The target is a YbaK/aminoacyl-tRNA synthetase-associated domain-containing protein from Lactobacillaceae.

Target sequence: MLEFVSVASHPEYVAPKMLSFLKSHELTDKIQVAQIDPQYADGEKLSETYGVDINQELNCLAFAGKRDGQIRYAAVVVLYGKRVNSGAVLKHAMDATKPSFANLDDVIAMTCMEFGSITPVGLPDDWQVLIDSSVKELDEVIIGGGRVDAKFKTTPQILAQLPHAKFVDQLTK

Starting binder sequence: SIEDMSKEELLEALKEIIEKYAPGYSEEKKAEYVAILESLEPDDLKMVLGFTRKHGPERIVSQTIKMFGQLDN

Computed backbone of the complex, before any changes:
């Protein structure tokens, strides 16, 4: 079983930029963090190894699209194992044309997060956070901690309070 | 260069990476990843190949392919 502790009590479990974000948004007492072995960070391995409820695990996928010649970025947050519906729902939610996966090197550079642990917490202020409405039904959720050796535990309500965050119906299927 | 590669060349390069750098995968898992790759557009294949070569194929190839398999199109 993973031991989740408040970020406030163990600030060394998060990257410095992530810690700065959490402090500036008063989230250090509202988000818990656990250390993990990076080889078990994948959702099935996380559940099998640490006994995490796989139904509480979320994926966060970075998308890019264009509006009026400007690139828009969004983190799309869905239940683990669900596929993102990249059609009209995503176009409308992003207010952008032809949304596609963001360039992976650009995402790492802009977020300072590690691939495999991209997370809706700590993103650049101009990114949207689009959360599938099915996530709203959960009491607690498990997400990446921005490093492959860390997981966060929080609530859908806390995620919805992130900058530019909203619930969106039918982001999956 | 990767930008000049055809879809078939991109697929062959990625299949070779899977065989060489993921020997612990079952044949079923390898086939699953190949099916995902075959479903991708050339620009996505170029991103997978370029990212994998740059960051070390043995650690990230499966994670990158799995991510693209999460798109429902």
């Amino acid at each position: 079983m993973l031991e989740f502790v408040s970020v406030a009590s163990h600030p060394e479990y998060v990257a410095p930029k992530m810690l700065s974000f959490l402090k500036s948004h008063e989230l250090t007492d509202k988000i818990q963090v656990a250390q993990i072995d990076p080889q078990y960070a994948d959702g099935e391995k996380l559940s099998e190894t640490y006994g995490v409820d796989i139904n509480q695990e979320l994926n966060c996928l970075a998308f890019a699209g264009k509006r009026d010649g400007q690139i828009r970025y969004a983190a799309v947050v869905v239940l683990y194992g669900k596929r993102v519906n990249s059609g009209a729902v995503l176009k409308h939610a992003m207010d952008a044309t032809k949304p596609s996966f963001a360039n992976l090197d650009d995402v790492i550079a802009m977020t300072c997060m590690e691939f495999g642990s991209i997370t809706p917490v700590g993103l650049p202020d101009d990114w949207q956070v689009l959360i599938d409405s099915s996530v709203k039904e959960l009491d607690e959720v498990i997400i990446g901690g921005g490093r492959v050796d860390a997981k966060f535990k929080t609530t859908p309500q806390i995620l919805a309070q992130l900058p530019h965050a909203k619930f969106v119906d039918q982001l999956t299927k | 260069s990767i930008e000049d590669m055809s879809k078939e060349e991109l697929l062959e390069a990625l299949k070779e990476i899977i065989e060489k750098y993921a020997p612990g995968y079952s044949e079923e898992k390898k086939a699953e990843y190949v099916a995902i790759l075959e479903s991708l557009e050339p620009d996505d294949l170029k991103m997978v190949l370029g990212f994998t070569r740059k960051h070390g194929p043995e650690r990230i190839v499966s994670q990158t392919i799995k991510m693209f398999g999460q798109l429902d199109n």

All structures and outcomes here are computed predictions, and none has been measured.

With A22L and Q70M, the binder is expected to bind far more tightly. In its fourth helix, M70 keeps glutamine's contact with the target's L61 and backbone hydrogen bond with V84, and also reaches N59. Methionine may suit the leucine better, though L22, a loop residue with no lasting target contact, could also contribute. Both mutations are kept.

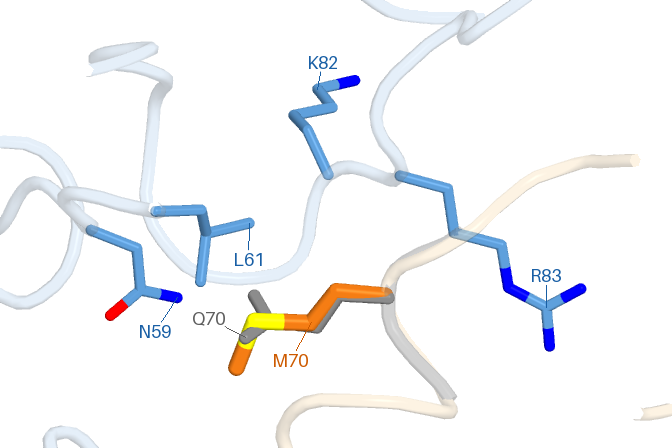
Q70M near the target's N59, L61, K82 and R83, with the old side chain gray, the new one orange and target residues blue. Only one of the repeated predictions is pictured each time, with dashes for its possible hydrogen bonds; the text follows the consensus of the predictions, so the two can differ.

In terms of predicted binding, M47L with K54R and F68R is a large step backward from the best design so far. The mutant has no reliable placement on the target. Previously, M47 in the third helix lay against the target's A102, N103 and L104, K54 paired with D105, and F68 touched F101. A charge beside that aromatic ring is one plausible cost.

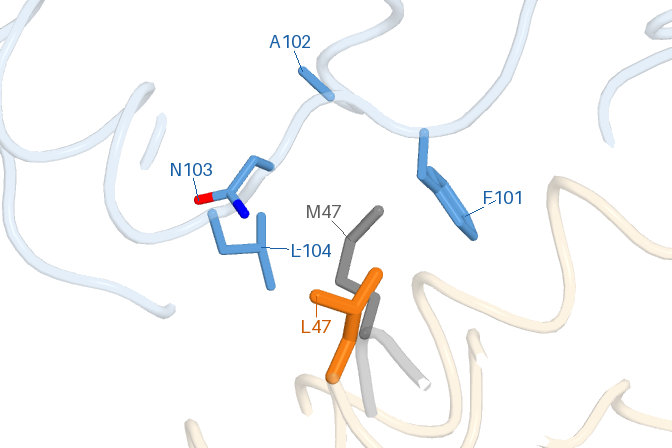
M47L beside the target's F101, A102, N103 and L104.

Predicted binding after K66E, M70I and D72N is much weaker. In the fourth helix, K66 formed a salt bridge with the target's D42, where E66 now brings a like charge that probably repels. I70 trades the target's N59 for R83, while N72 loses the backbone bond with V84 and only hydrogen bonds to K173, formerly a salt bridge partner.

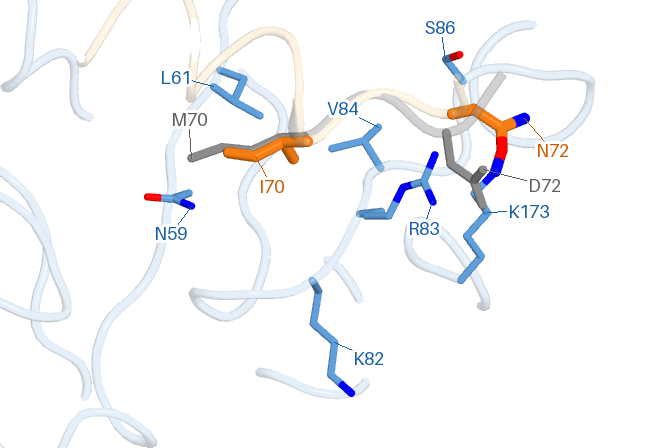
M70I and D72N with the target's N59, L61, R83, V84 and K173.

With R59G and T64A, the binder is expected to bind less tightly. Both sit in the fourth helix. A64 still touches the target's F115, but glycine cannot make arginine's hydrogen bond to that residue's backbone, and may loosen the helix. The binder's M67 also slips off the target's L61 and F115.

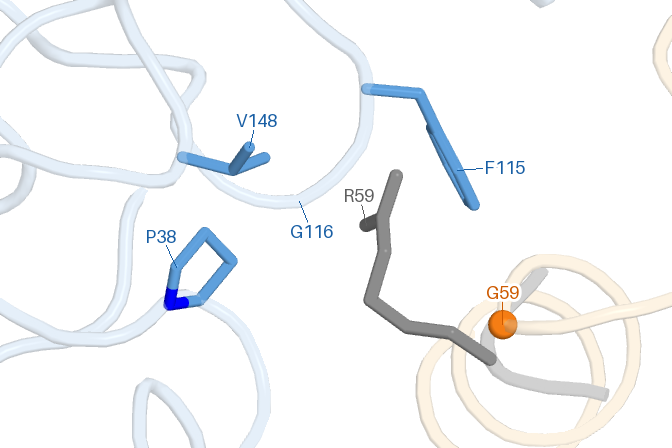
R59G near the target's P38, F115, G116 and V148.

For predicted binding, M47F with L71M is a major setback, leaving the docking uncertain. L71, in the binder's terminal loop, had rested against the target's F63 and F101. Methionine may fit these rings less well, or the rigid F47 may crowd the target's A102 to L104 stretch.

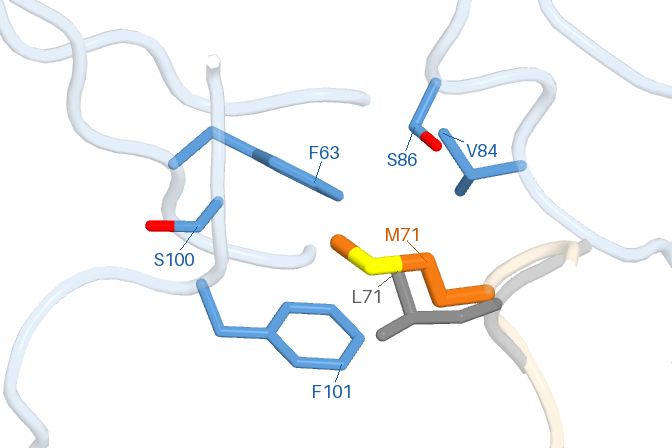
L71M near the target's F63, V84, S86 and F101.

Binding after F51L and R59E is predicted to be far weaker, with no dependable bound arrangement. From the third helix, F51 had covered the target's L104, D105, I108 and F115, a largely hydrophobic patch that leucine probably cannot span. Glutamate also lacks arginine's ability to donate a hydrogen bond to the target's backbone.

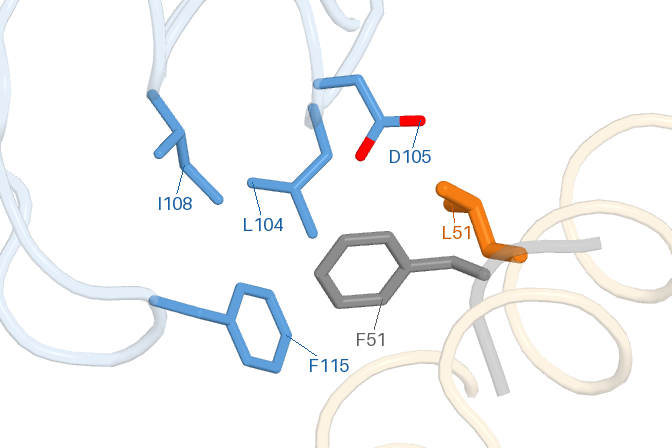
F51L facing the target's L104, D105, I108 and F115.

With F51E, L71N and D72N, the binder is expected to bind much less tightly, and its placement is unresolved. Polar groups replace the hydrophobic side chains that met the target's I108 and F63, and burying them would likely be costly. N72 also removes the charge that paired with the target's K173.

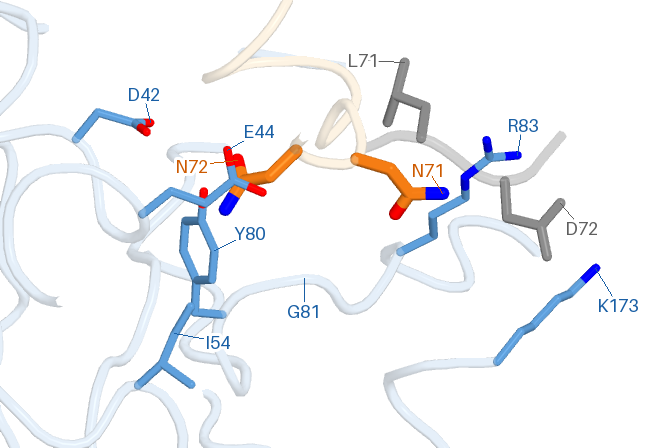
D72N and L71N laid onto the earlier design's pose, with the target's D42, Y80, R83 and K173.

In predicted binding, I60F with F68L falls far behind the best design so far. These fourth-helix positions still touch the target's F115 and F101, respectively. The binder's R59 loses its hydrogen bond and M47 leaves the target's A102, while L71 gains S86. Such small shifts do not readily explain the size of the loss.

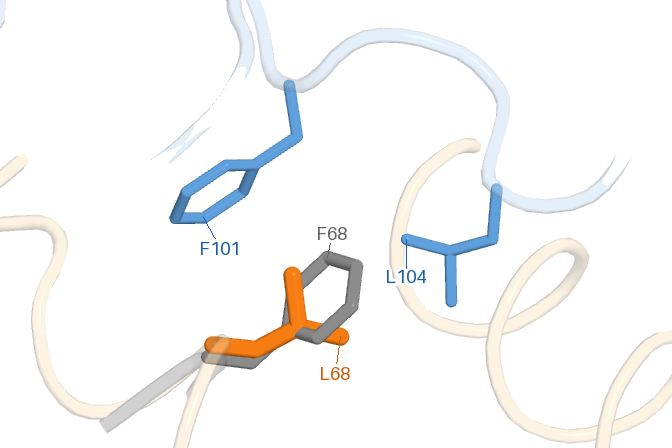
F68L beside the target's F101 and L104.

Predicted binding after I60M and D72P is weaker. M60 only grazes the target's F115, which isoleucine met fully. In the terminal loop, P72 stays against the target's K173 but loses both the salt bridge and the backbone bond with V84, consistent with proline having neither a charge nor an amide hydrogen.

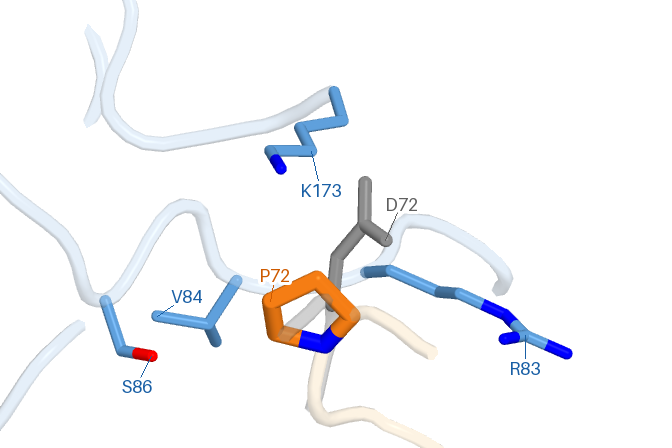
D72P near the target's R83, V84, S86 and K173.

With Q63M and N73F, the binder is expected to bind less tightly. In the fourth helix, M63 settles against the target's F115, which glutamine only brushed, and the terminal F73 gains a backbone hydrogen bond to K173. The binder's D72, however, loses its salt bridge to that lysine, which may offset the gains.

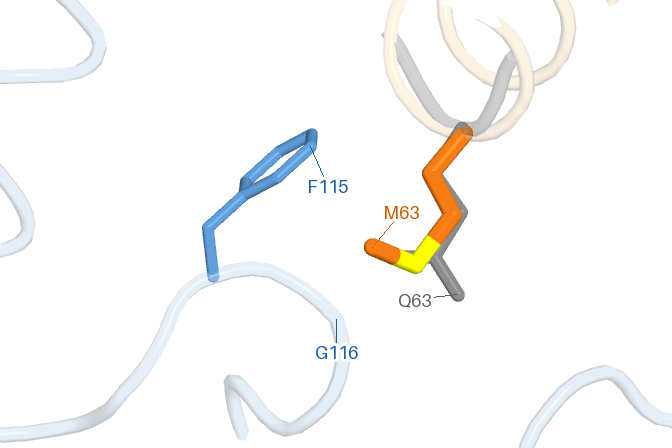
Q63M beside the target's F115 and G116.

In terms of predicted binding, S62D with M67V improves on the best design so far. Both lie in the fourth helix, where D62, like serine, makes no lasting target contact. V67 keeps the target's F115 but gives up L61, F101 and L104, and the binder's F68 now reaches L104. The contacts leave the gain unexplained, and both mutations carry forward.

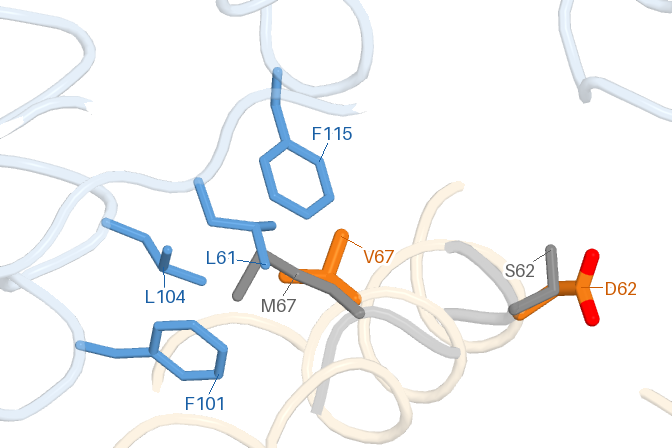
M67V and S62D with the target's L61, F101, L104 and F115.

Binding after M47F, F51Y and L71Y is predicted to be much weaker, and no convincing complex emerges. All three side chains grow at sites that were already in close contact with the target. Crowding is plausible, as is the cost of burying hydroxyls near the target's I108 and F63.

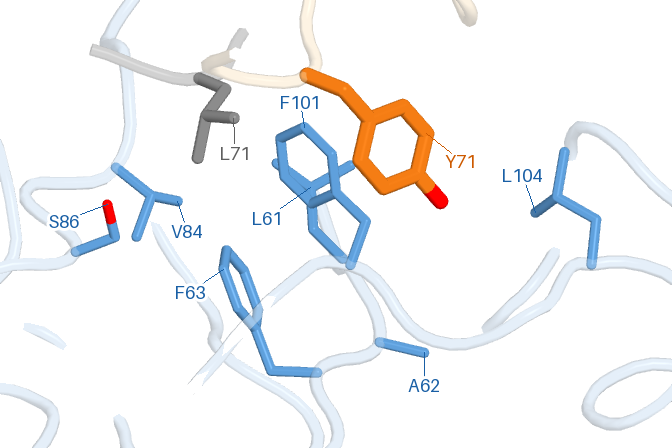
L71Y among the target's L61, F63, V84, F101 and L104.

With Q63M and K66R, the binder is expected to bind far less tightly, without a well-defined position on the target. Q63 had touched the target's F115, and K66 had paired with D42. Arginine preserves the charge, so shape may matter, but M63 could equally be responsible.

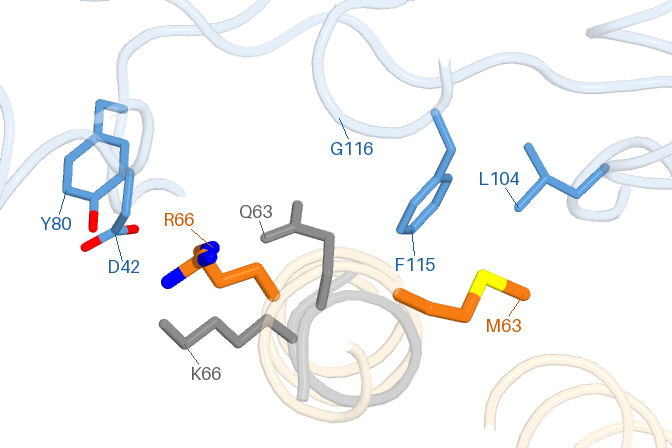
K66R and Q63M near the target's D42, Y80, F115 and G116.

For predicted binding, D44Q with V67M is a step backward. Position 44, in the third helix, has no persistent target contact either way. M67 regains the target's L61, F101 and L104, while the binder's F68 leaves L104 and M47 leaves A102. This exchange does not clearly account for the decline.

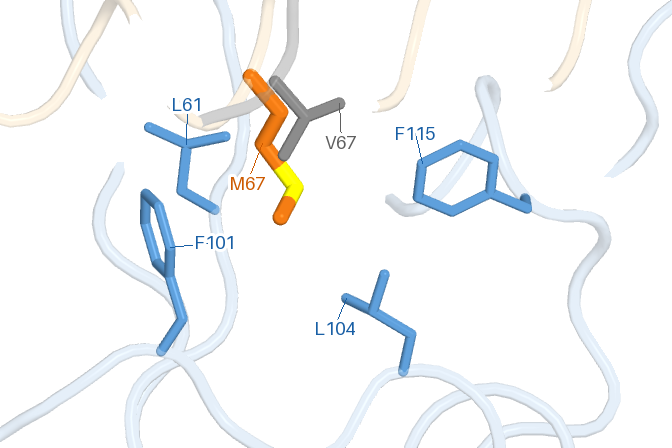
V67M facing the target's L61, F101, L104 and F115.

Predicted binding after E41I, P57S and V67M is stronger. Neither loop position, 41 or 57, holds a target contact before or after. M67 again spans the target's L61, F101, L104 and F115, and the binder's R59 recovers its hydrogen bond to the F115 backbone. Since V67M also appeared in the previous, losing mutant, its companions seem to matter, perhaps by adjusting how the helices sit. All three mutations are kept.

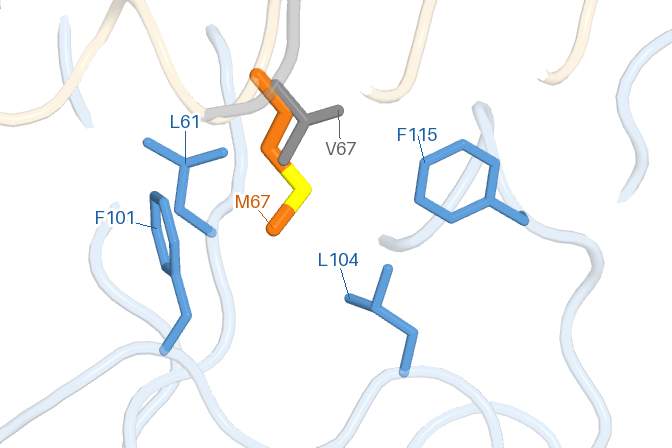
V67M with the target's L61, F101, L104 and F115.

With M47D, K54R and Q63I, the binder is expected to bind much less tightly. D47 hydrogen bonds to the target's N103 and the backbone of L104 but loses A102. R54 preserves the salt bridge with the target's D105, and I63 sits more firmly against F115 and G116. Stripping water from aspartate may cost more than its new bonds repay.

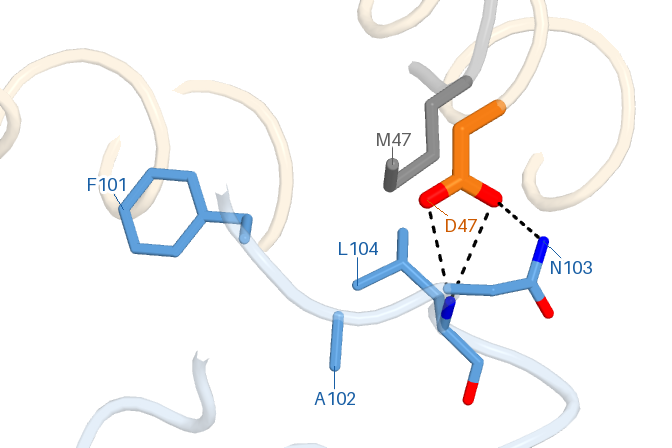
M47D beside the target's F101, A102, N103 and L104.

In predicted binding, F51L with F68W and D72E is a large step down. L51 keeps only the target's L104, losing D105, I108 and F115, and the binder's M47 comes away too. W68 still meets the target's F101, and E72 adds a salt bridge with R83 and a backbone bond to S86. These apparently cannot compensate for the third helix's lost contacts.

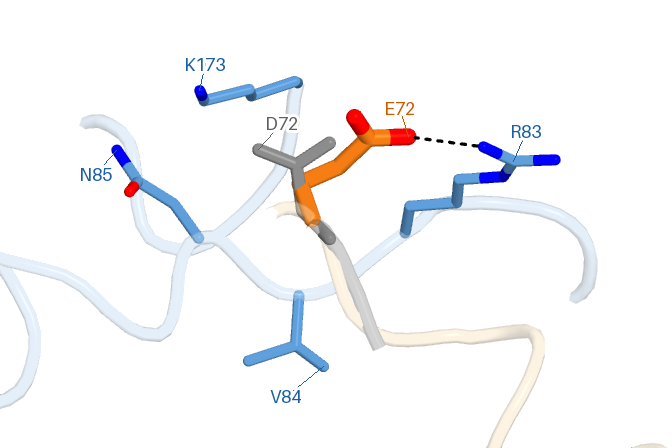
D72E near the target's R83, V84, N85 and K173.

Binding after M47G and D72L is predicted to be weaker. Glycine abandons the target's A102, N103 and L104. L72 keeps the backbone bond with the target's V84 and spreads across R83, N85 and K173, so the missing methionine is the likelier cause.

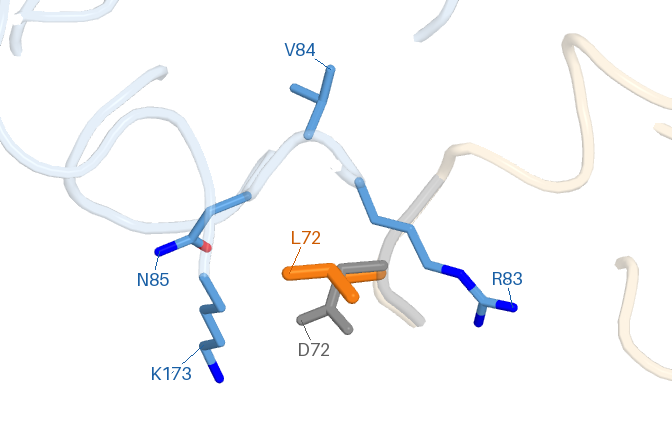
D72L with the target's R83, V84, N85 and K173.

The best design overall carries A22L, E41I, P57S, S62D and Q70M, with position 67 back to methionine. It is predicted to bind far more tightly than the starting binder.

Final sequence: SIEDMSKEELLEALKEIIEKYLPGYSEEKKAEYVAILESLIPDDLKMVLGFTRKHGSERIVDQTIKMFGMLDN

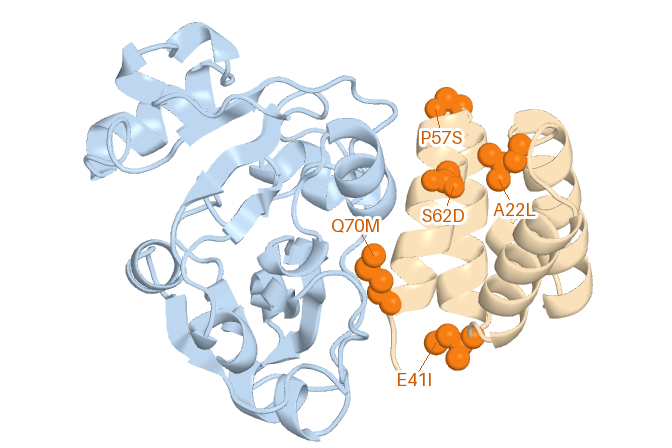
The final complex, with the target pale blue, the binder pale orange and side chains that differ from the start as orange spheres.

The predictions favor a binder with well-fitted hydrophobic side chains over the target's L61, F63, F101, L104, I108 and F115. That means phenylalanine at binder positions 51 and 68, methionine at 47 and 70, isoleucine at 60 and leucine at 71. Position 67 accepts methionine or valine, depending on the rest of the sequence.

Around this core, the favored design matches the target's charges: K54 pairs with the target's D105, K66 with D42 and, in the final model, D62 with K45. The binder's H55 hydrogen bonds to the target's D105, R59 to the backbone of F115, and the backbones of M70 and D72 to that of V84.

The models argue against charges on the hydrophobic patch, an acid facing the target's D42, proline at binder position 72, and resizing M47, F51 or L71. Because the mutations came in groups, these are inferences about individual positions, and extra contacts alone often fail to improve predicted binding.